Designing a nanobody against a DUF1858 protein

The target is a DUF1858 domain-containing protein from Thermotogota.

Target sequence: MLSELNENMTLKEIADLHPELYEILQHFGFNLNVGKMSSLKDACKKKGLNLPEVLKTLNRKVKELNQREKEIDEAIKKRKRDF

Starting nanobody, numbered sequentially rather than by an antibody scheme: EVQLVESGGGVVQPGGSLRLSCAASGFTSDIYRDYWYRQAAGIERELIASISQVGSTKYVDSVKGRFTISRDNSENTMYLQMNSLRAEDTGLYYCARDTFYYDSLSGRYVIDEEYWGQGTLVTVSS

Backbone model:
Amino acid sequence: MLSELNENMTLKEIADLHPELYEILQHFGFNLNVGKMSSLKDACKKKGLNLPEVLKTLNRKVKELNQREKEIDEAIKKRKRDF
Amino acid sequence: EVQLVESGGGVVQPGGSLRLSCAASGFTSDIYRDYWYRQAAGIERELIASISQVGSTKYVDSVKGRFTISRDNSENTMYLQMNSLRAEDTGLYYCARDTFYYDSLSGRYVIDEEYWGQGTLVTVSS
């Protein structure tokens, strides 16, 4: 399960967690080729973005991804490909 | 075209280490789970490790503490780090992927297809 994200995490840390989190960062216009070692807080400040809203959007996706993993676990039990 | 390609197999002495790679390409589904299996001669294929897209990992007891599964999303590549290798680890190692889709009729994610690599041979011998 993914943990709740916080403002001190770097863009790289968030992007590496899941492709859909990477996509959200791209949607906000962050340049993930340069400066991805910046914290989310600092990156939002540079872009003039509302940090609380960016963080809320990212953490809504985290909750969605964790819920999806539970459903995938149930589907795998039917196939007997689990331990 | 859809492919899983293993590499990194070889011959090592007991106690040695190997790192296997599984490069994925051509997949259109963005929802999947990845696995390592192995098969010794005359034995059915054994599931040994799995990794989810949220980084959750599971291992069969015989490899816990010795093997580590990981993924690099930017390279579309999964790895198996194998340490403290034993003769019983000898076999053909396969990577595999289950894909999933959201089924609106059931309101659930369901299994779509399963994919397999061709395997890479690991031999642990004195």

All structures and outcomes here are computed predictions, and nothing has been measured.

The first candidate is p.Ser56Lys + p.Phe100Glu. In the binder, Ser56 of CDR2 hydrogen-bonds to the backbone of target Met1, and Phe100 of CDR3 rests on the target's helical Ile72 and Ile76. Computed binding goes down sharply, and the starting design stays. The complex cannot be modelled reliably, so there are no new contacts to read. A charge against two isoleucines is probably costly, although the lysine may share the blame.

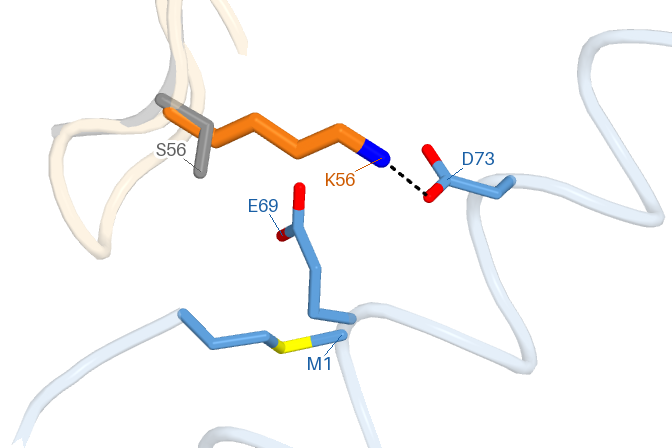
The p.Ser56Lys replacement, with the old side chain in gray, the new one in orange, and target Met1, Glu69 and Asp73 in blue. In every panel, a dashed line is a polar contact in that particular model; only those that persist from model to model count as bonds in the text.

Next comes p.Arg33Ser + p.Val110Ile. Arg33 in CDR1 forms salt bridges with target Glu69 and Asp73 and lies against Ile76, while Val110 in CDR3 grazes target Ala75. The pair is expected to hurt binding and is dropped. Ser33 only brushes target Ile76, and Ile110 has no lasting contact. A short, neutral serine cannot replace arginine's charge pairing, which is the likely loss.

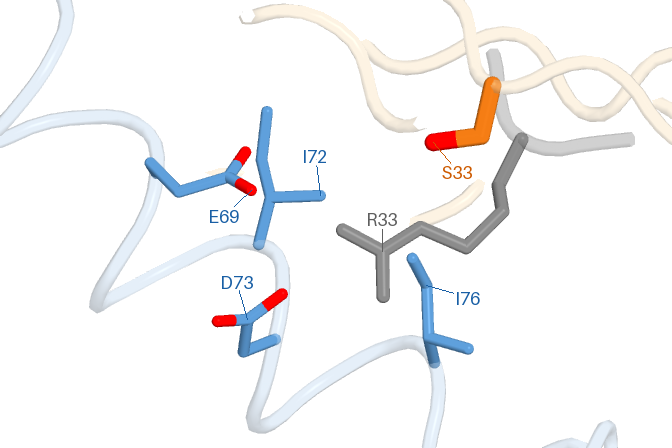
The p.Arg33Ser replacement with target Glu69, Ile72, Asp73 and Ile76.

In p.Gln53Glu + p.Tyr109Phe + p.Ile111Arg, the original Gln53 of CDR2 skims target Leu17 and His18. In CDR3, Tyr109 lies on target Arg68 and Glu71, and Ile111 on target Ala75 and Arg79. This candidate outperforms the start in silico and becomes the best design so far. Glu53 hydrogen-bonds to target His18 and forms a salt bridge with Arg68, and Phe109 adds a contact with target Ile72. These gains plausibly outweigh the like charges that Glu53 meets at target Glu20 and Arg111 at target Arg79 and Arg81, though no replacement is tested alone.

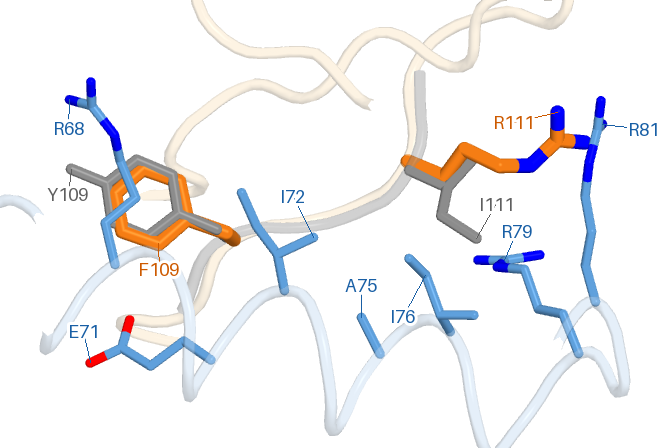
The p.Tyr109Phe + p.Ile111Arg replacements with target Arg68, Glu71, Ile72, Arg79 and Arg81.

Built on that design, p.Tyr35Val + p.Val54Ile changes a CDR1 tyrosine lying against target Arg81 and a CDR2 valine touching target Leu2. It is predicted to impair binding and is not kept. Ile54 reaches target Met1, Leu2 and Glu69, but Val35 loses touch with the target, and the salt bridges to target Asp73 and Asp82 disappear. Either the missing ring or the extra bulk at 54 could be responsible.

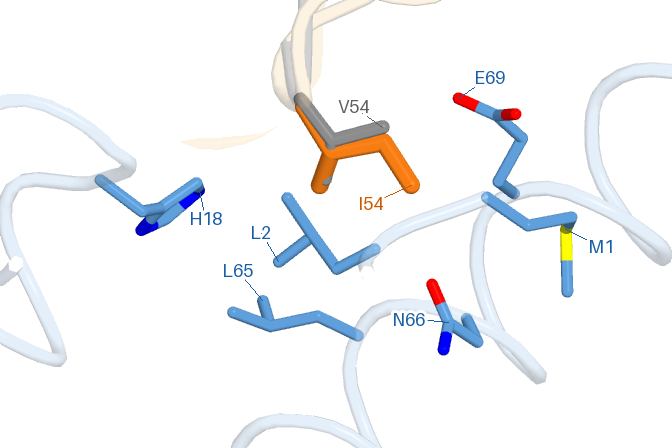
The p.Val54Ile replacement with target Met1, Leu2, Leu65 and Glu69.

The candidate p.Asp30Tyr + p.Arg111Ala replaces two binder residues near like charges: Asp30 in CDR1 by target Glu20, and Arg111 by target Arg79 and Arg81. Computed binding is about the same, so neither is adopted. Tyr30 spreads over target His18, Pro19 and Glu20 and hydrogen-bonds to Glu23, while Ala111 still touches target Arg79. The contacts look more favorable and do not explain the lack of gain.

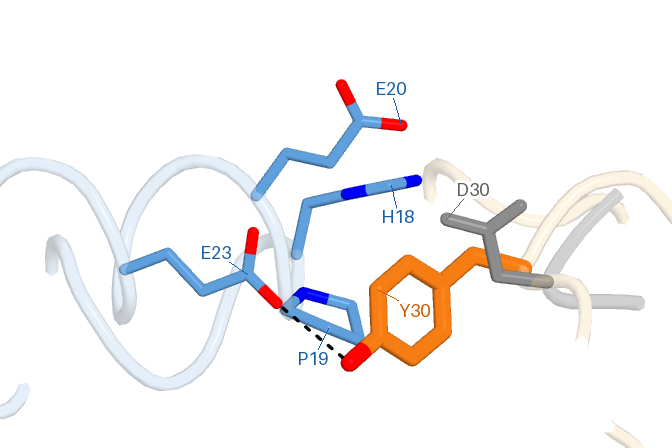
The p.Asp30Tyr replacement with target His18, Pro19, Glu20 and Glu23.

With p.Ser29Phe + p.Asp98Ala + p.Glu113Lys, the contact at stake is a salt bridge from Asp98 in CDR3 to target Arg81. Ser29 in CDR1 and Glu113 in CDR3 have no stable target partners. Predicted binding holds level, and the best design so far stands. Phe29 grazes target Glu23, Ala98 and Lys113 make no lasting contact, and binder Tyr35 and Tyr37 also release target Arg81. The bridge may be dispensable, or offset by a new one from binder Arg111 to target Asp82.

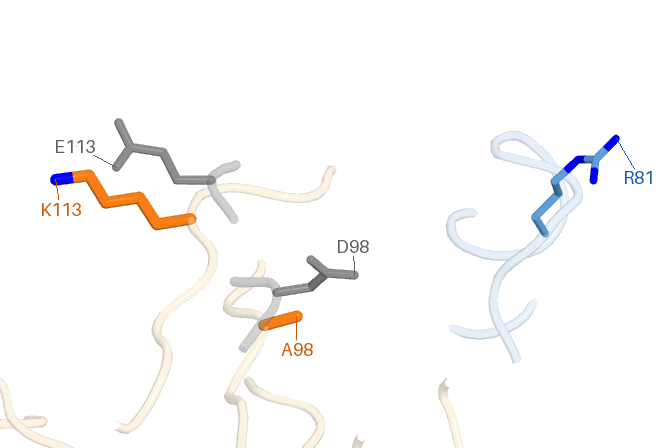
The p.Asp98Ala + p.Glu113Lys replacements with target Arg81.

Another candidate combines p.Asp30Arg + p.Ile31Val + p.Ser56Met. Asp30 sits near target Glu20, its CDR1 neighbor Ile31 leans on target Arg68, and Ser56 hydrogen-bonds to target Met1 and Glu69. The set performs about equally in silico and is left behind. Arg30 pairs with target Glu23, Val31 touches target Arg68 and Ile72, and Met56 lies against target Met1. The serine's hydrogen bonds thus seem replaceable, at least when other contacts are gained.

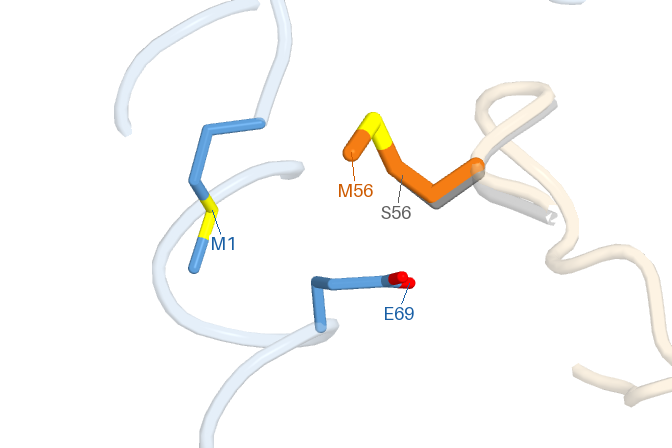
The p.Ser56Met replacement with target Met1 and Glu69.

In p.Tyr59Arg + p.Arg108Gly, both old residues make only glancing contact, Tyr59 in CDR2 with target Phe83 and Arg108 in CDR3 with target Glu74. Computed binding hardly moves, and the pair is not retained. Arg59 still skims target Phe83 and Gly108 has no stable partner, suggesting that neither position bears much load.

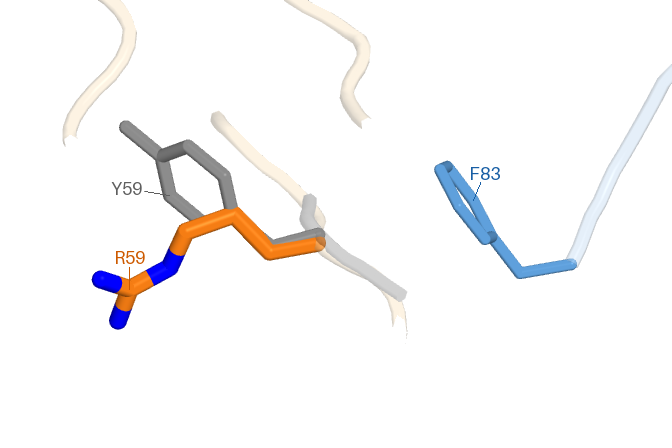
The p.Tyr59Arg replacement with target Phe83.

The pair p.Ile31Trp + p.Ser50Tyr alters Ile31, which rests on target Arg68, and Ser50 in CDR2, which rests on target Phe83. It is predicted to diminish binding greatly and is discarded. Both new rings keep the same partners, while binder Lys58 loses its salt bridge to target Asp82 and binder Glu114 gains one to target Arg79. These shifts do not explain so large a drop, though one or both rings may be too bulky for their sites.

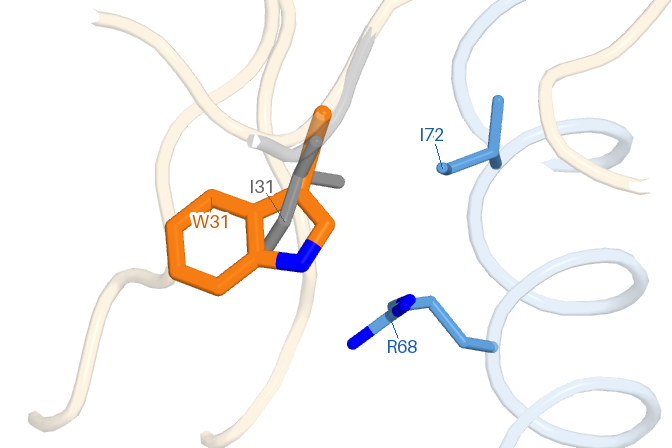
The p.Ile31Trp replacement with target Arg68 and Ile72.

Next is p.Glu53Gln + p.Ser56Gly + p.Tyr101Val. Glu53 engages target His18 and Arg68, Ser56 hydrogen-bonds to target Met1 and Glu69, and Tyr101 in CDR3 has no regular target contact. The candidate underperforms in silico and is set aside. Gln53 merely brushes target Leu17, His18 and Glu69, and neither Gly56 nor Val101 holds the target. Since Ser56 was replaced earlier without net cost, losing the charge at 53 is a reasonable suspect, though not an isolated one.

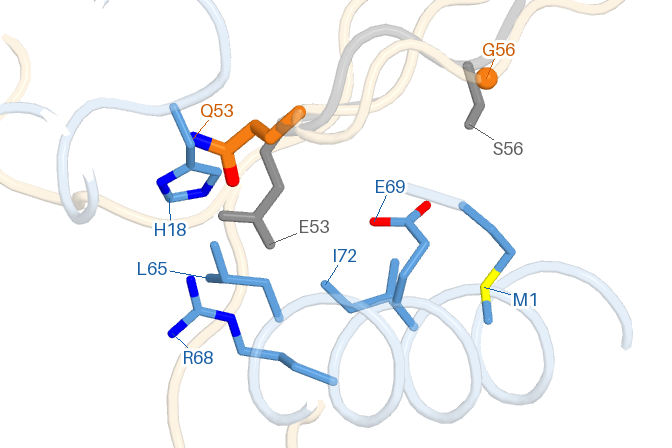
The p.Glu53Gln + p.Ser56Gly replacements with target Met1, His18, Arg68 and Glu69.

The candidate p.Glu53Met + p.Arg108His also changes the partner of target His18 and Arg68, along with the arginine that skims target Glu74. Computed binding goes down, so the best design so far is unchanged. Met53 lies against target His18 and Pro19 without the hydrogen bond or salt bridge, and His108 makes no lasting contact. Hydrophobic contact appears to be a poor substitute for a carboxylate at 53.

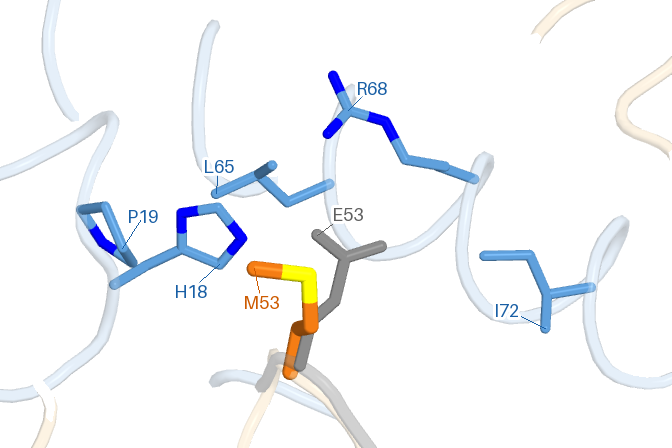
The p.Glu53Met replacement with target His18, Pro19 and Arg68.

In p.Arg33Asn + p.Tyr59Val, the old Arg33 pairs with target Asp73 and lies along Ile76, while Tyr59 grazes target Phe83. The change is expected to hurt binding badly and is rejected. Asn33 only skims target Ile72 and Ile76, and Val59 remains marginal. Contacts from binder Ile31 to target Arg68 and binder Lys58 to target Asp82 also go. As with serine, the likely problem at 33 is lost reach and charge.

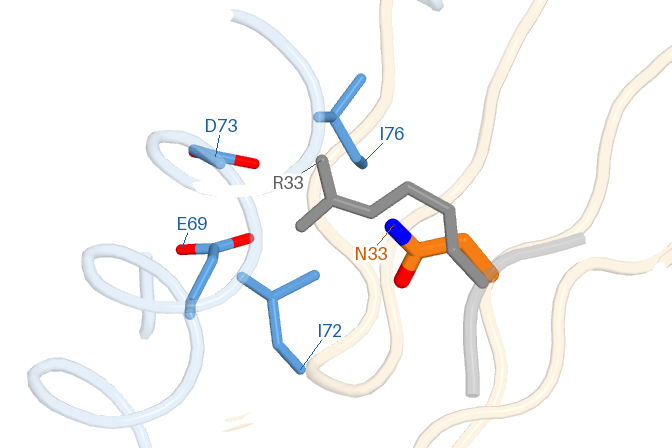
The p.Arg33Asn replacement with target Glu69, Ile72, Asp73 and Ile76.

With p.Ile31Val + p.Asp98Thr, the affected contacts are Ile31 on target Arg68 and the bridge from Asp98 to target Arg81. Predicted binding is essentially unchanged, and the pair is not carried forward. Val31 touches target Arg68 and Ile72, while Thr98 has no stable partner. This again suggests that the bridge contributes little overall.

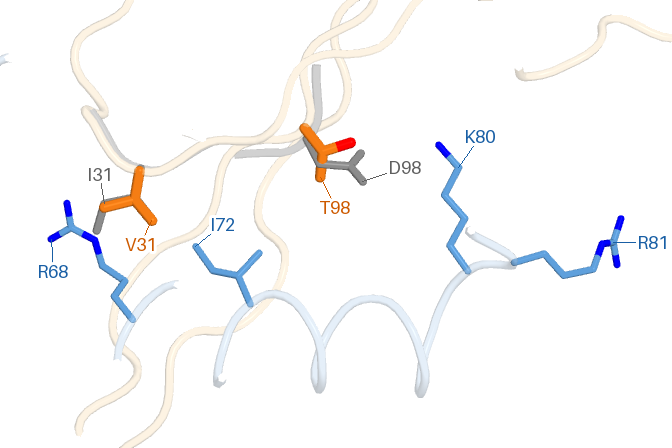
The p.Ile31Val + p.Asp98Thr replacements with target Arg68, Ile72, Lys80 and Arg81.

The pair p.Tyr32Pro + p.Arg108Thr replaces Tyr32 in CDR1, which has no regular target contact, and Arg108, which brushes target Glu74. It is predicted to boost binding and becomes the best design so far. Neither new residue steadily touches the target, so contacts do not explain the gain. Proline might stiffen CDR1 beside binder Arg33, but that is conjecture, and the threonine may contribute.

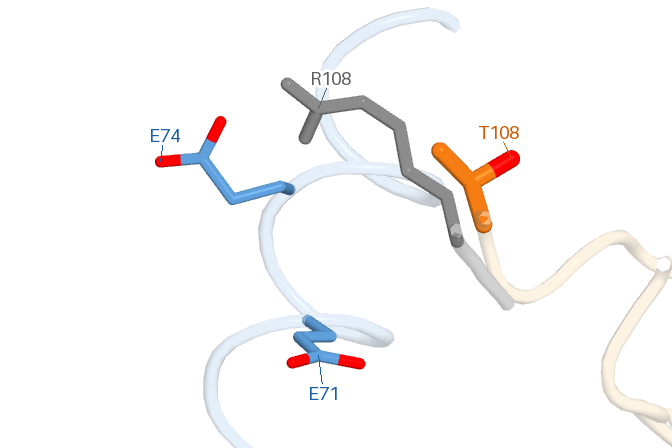
The p.Arg108Thr replacement with target Glu71 and Glu74.

From this design comes p.Val54Leu + p.Asp98Leu + p.Phe100Asn. Val54 sits among target Leu2, Leu65 and Glu69, Asp98 pairs with target Arg81, and Phe100 covers target Ile72 and Ile76. Computed binding goes down steeply, and the candidate is dropped. Leu54 keeps its neighbors and Leu98 reaches target Ile76, but Asn100 loses contact, and binder Glu53 no longer pairs with target Arg68. Uncovering the two isoleucines is a likely cause, in line with the first candidate, though the leucines may also matter.

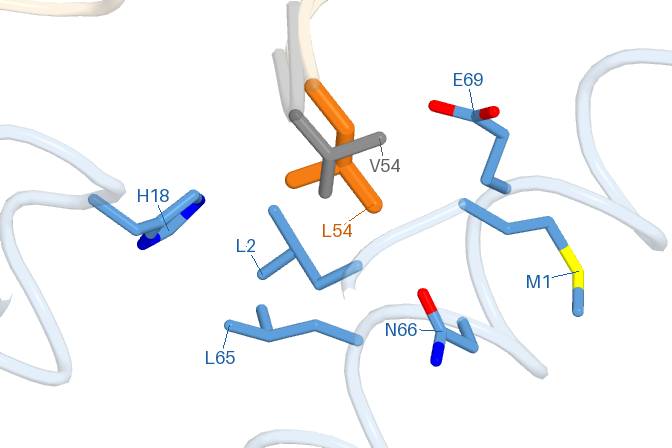
The p.Val54Leu replacement with target Leu2, Leu65 and Glu69.

The candidate p.Ser29Phe + p.Asp98Ala changes Ser29, which has no stable target partner, and Asp98, still paired with target Arg81. It is predicted to improve binding and is kept. Neither Phe29 nor Ala98 makes a lasting contact, so the interface offers no clear reason. The same replacements were neutral alongside p.Glu113Lys in an earlier design, suggesting that their effect depends on the surrounding sequence.

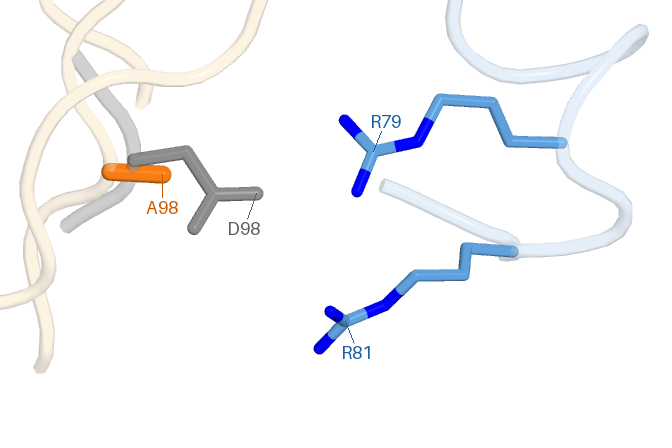
The p.Asp98Ala replacement with target Arg79 and Arg81.

That candidate is the best overall. It carries p.Ser29Phe + p.Tyr32Pro + p.Gln53Glu + p.Asp98Ala + p.Arg108Thr + p.Tyr109Phe + p.Ile111Arg, far outperforms the start in silico, and has a confidently modelled interface.

Final sequence: EVQLVESGGGVVQPGGSLRLSCAASGFTFDIPRDYWYRQAAGIERELIASISEVGSTKYVDSVKGRFTISRDNSENTMYLQMNSLRAEDTGLYYCARATFYYDSLSGTFVRDEEYWGQGTLVTVSS

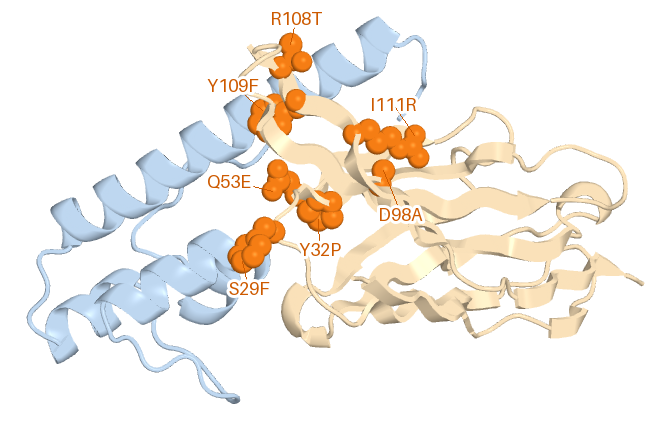
The whole final complex, with the target in pale blue, the binder in pale orange, and side chains that differ from the start as orange spheres.

The predictions favor a binder that covers target Ile72 and Ile76 with hydrophobic side chains and matches the charges around them. Binder Phe100 covers both isoleucines, while Phe109 and an isoleucine or valine at 31 lie against target Arg68 and Ile72. The favored charges are arginine at binder position 33, reaching target Asp73, and glutamate at 53, engaging target His18 and Arg68. Around these, binder Val54 meets target Leu2 and Leu65, binder Ser52 and Ser56 hydrogen-bond to target Glu69, and binder Tyr35, Leu47 and Ser50 gather around target Phe83.

The predictions disfavor polar residues at binder position 100, short neutral ones at 33, uncharged ones at 53, large rings at 31 and 50 together, and valine at 35 combined with isoleucine at 54. They do not require a salt bridge from position 98 to target Arg81, and show no net reward for extra contacts from position 30. Because every candidate combines replacements, each preference at a single position remains an inference.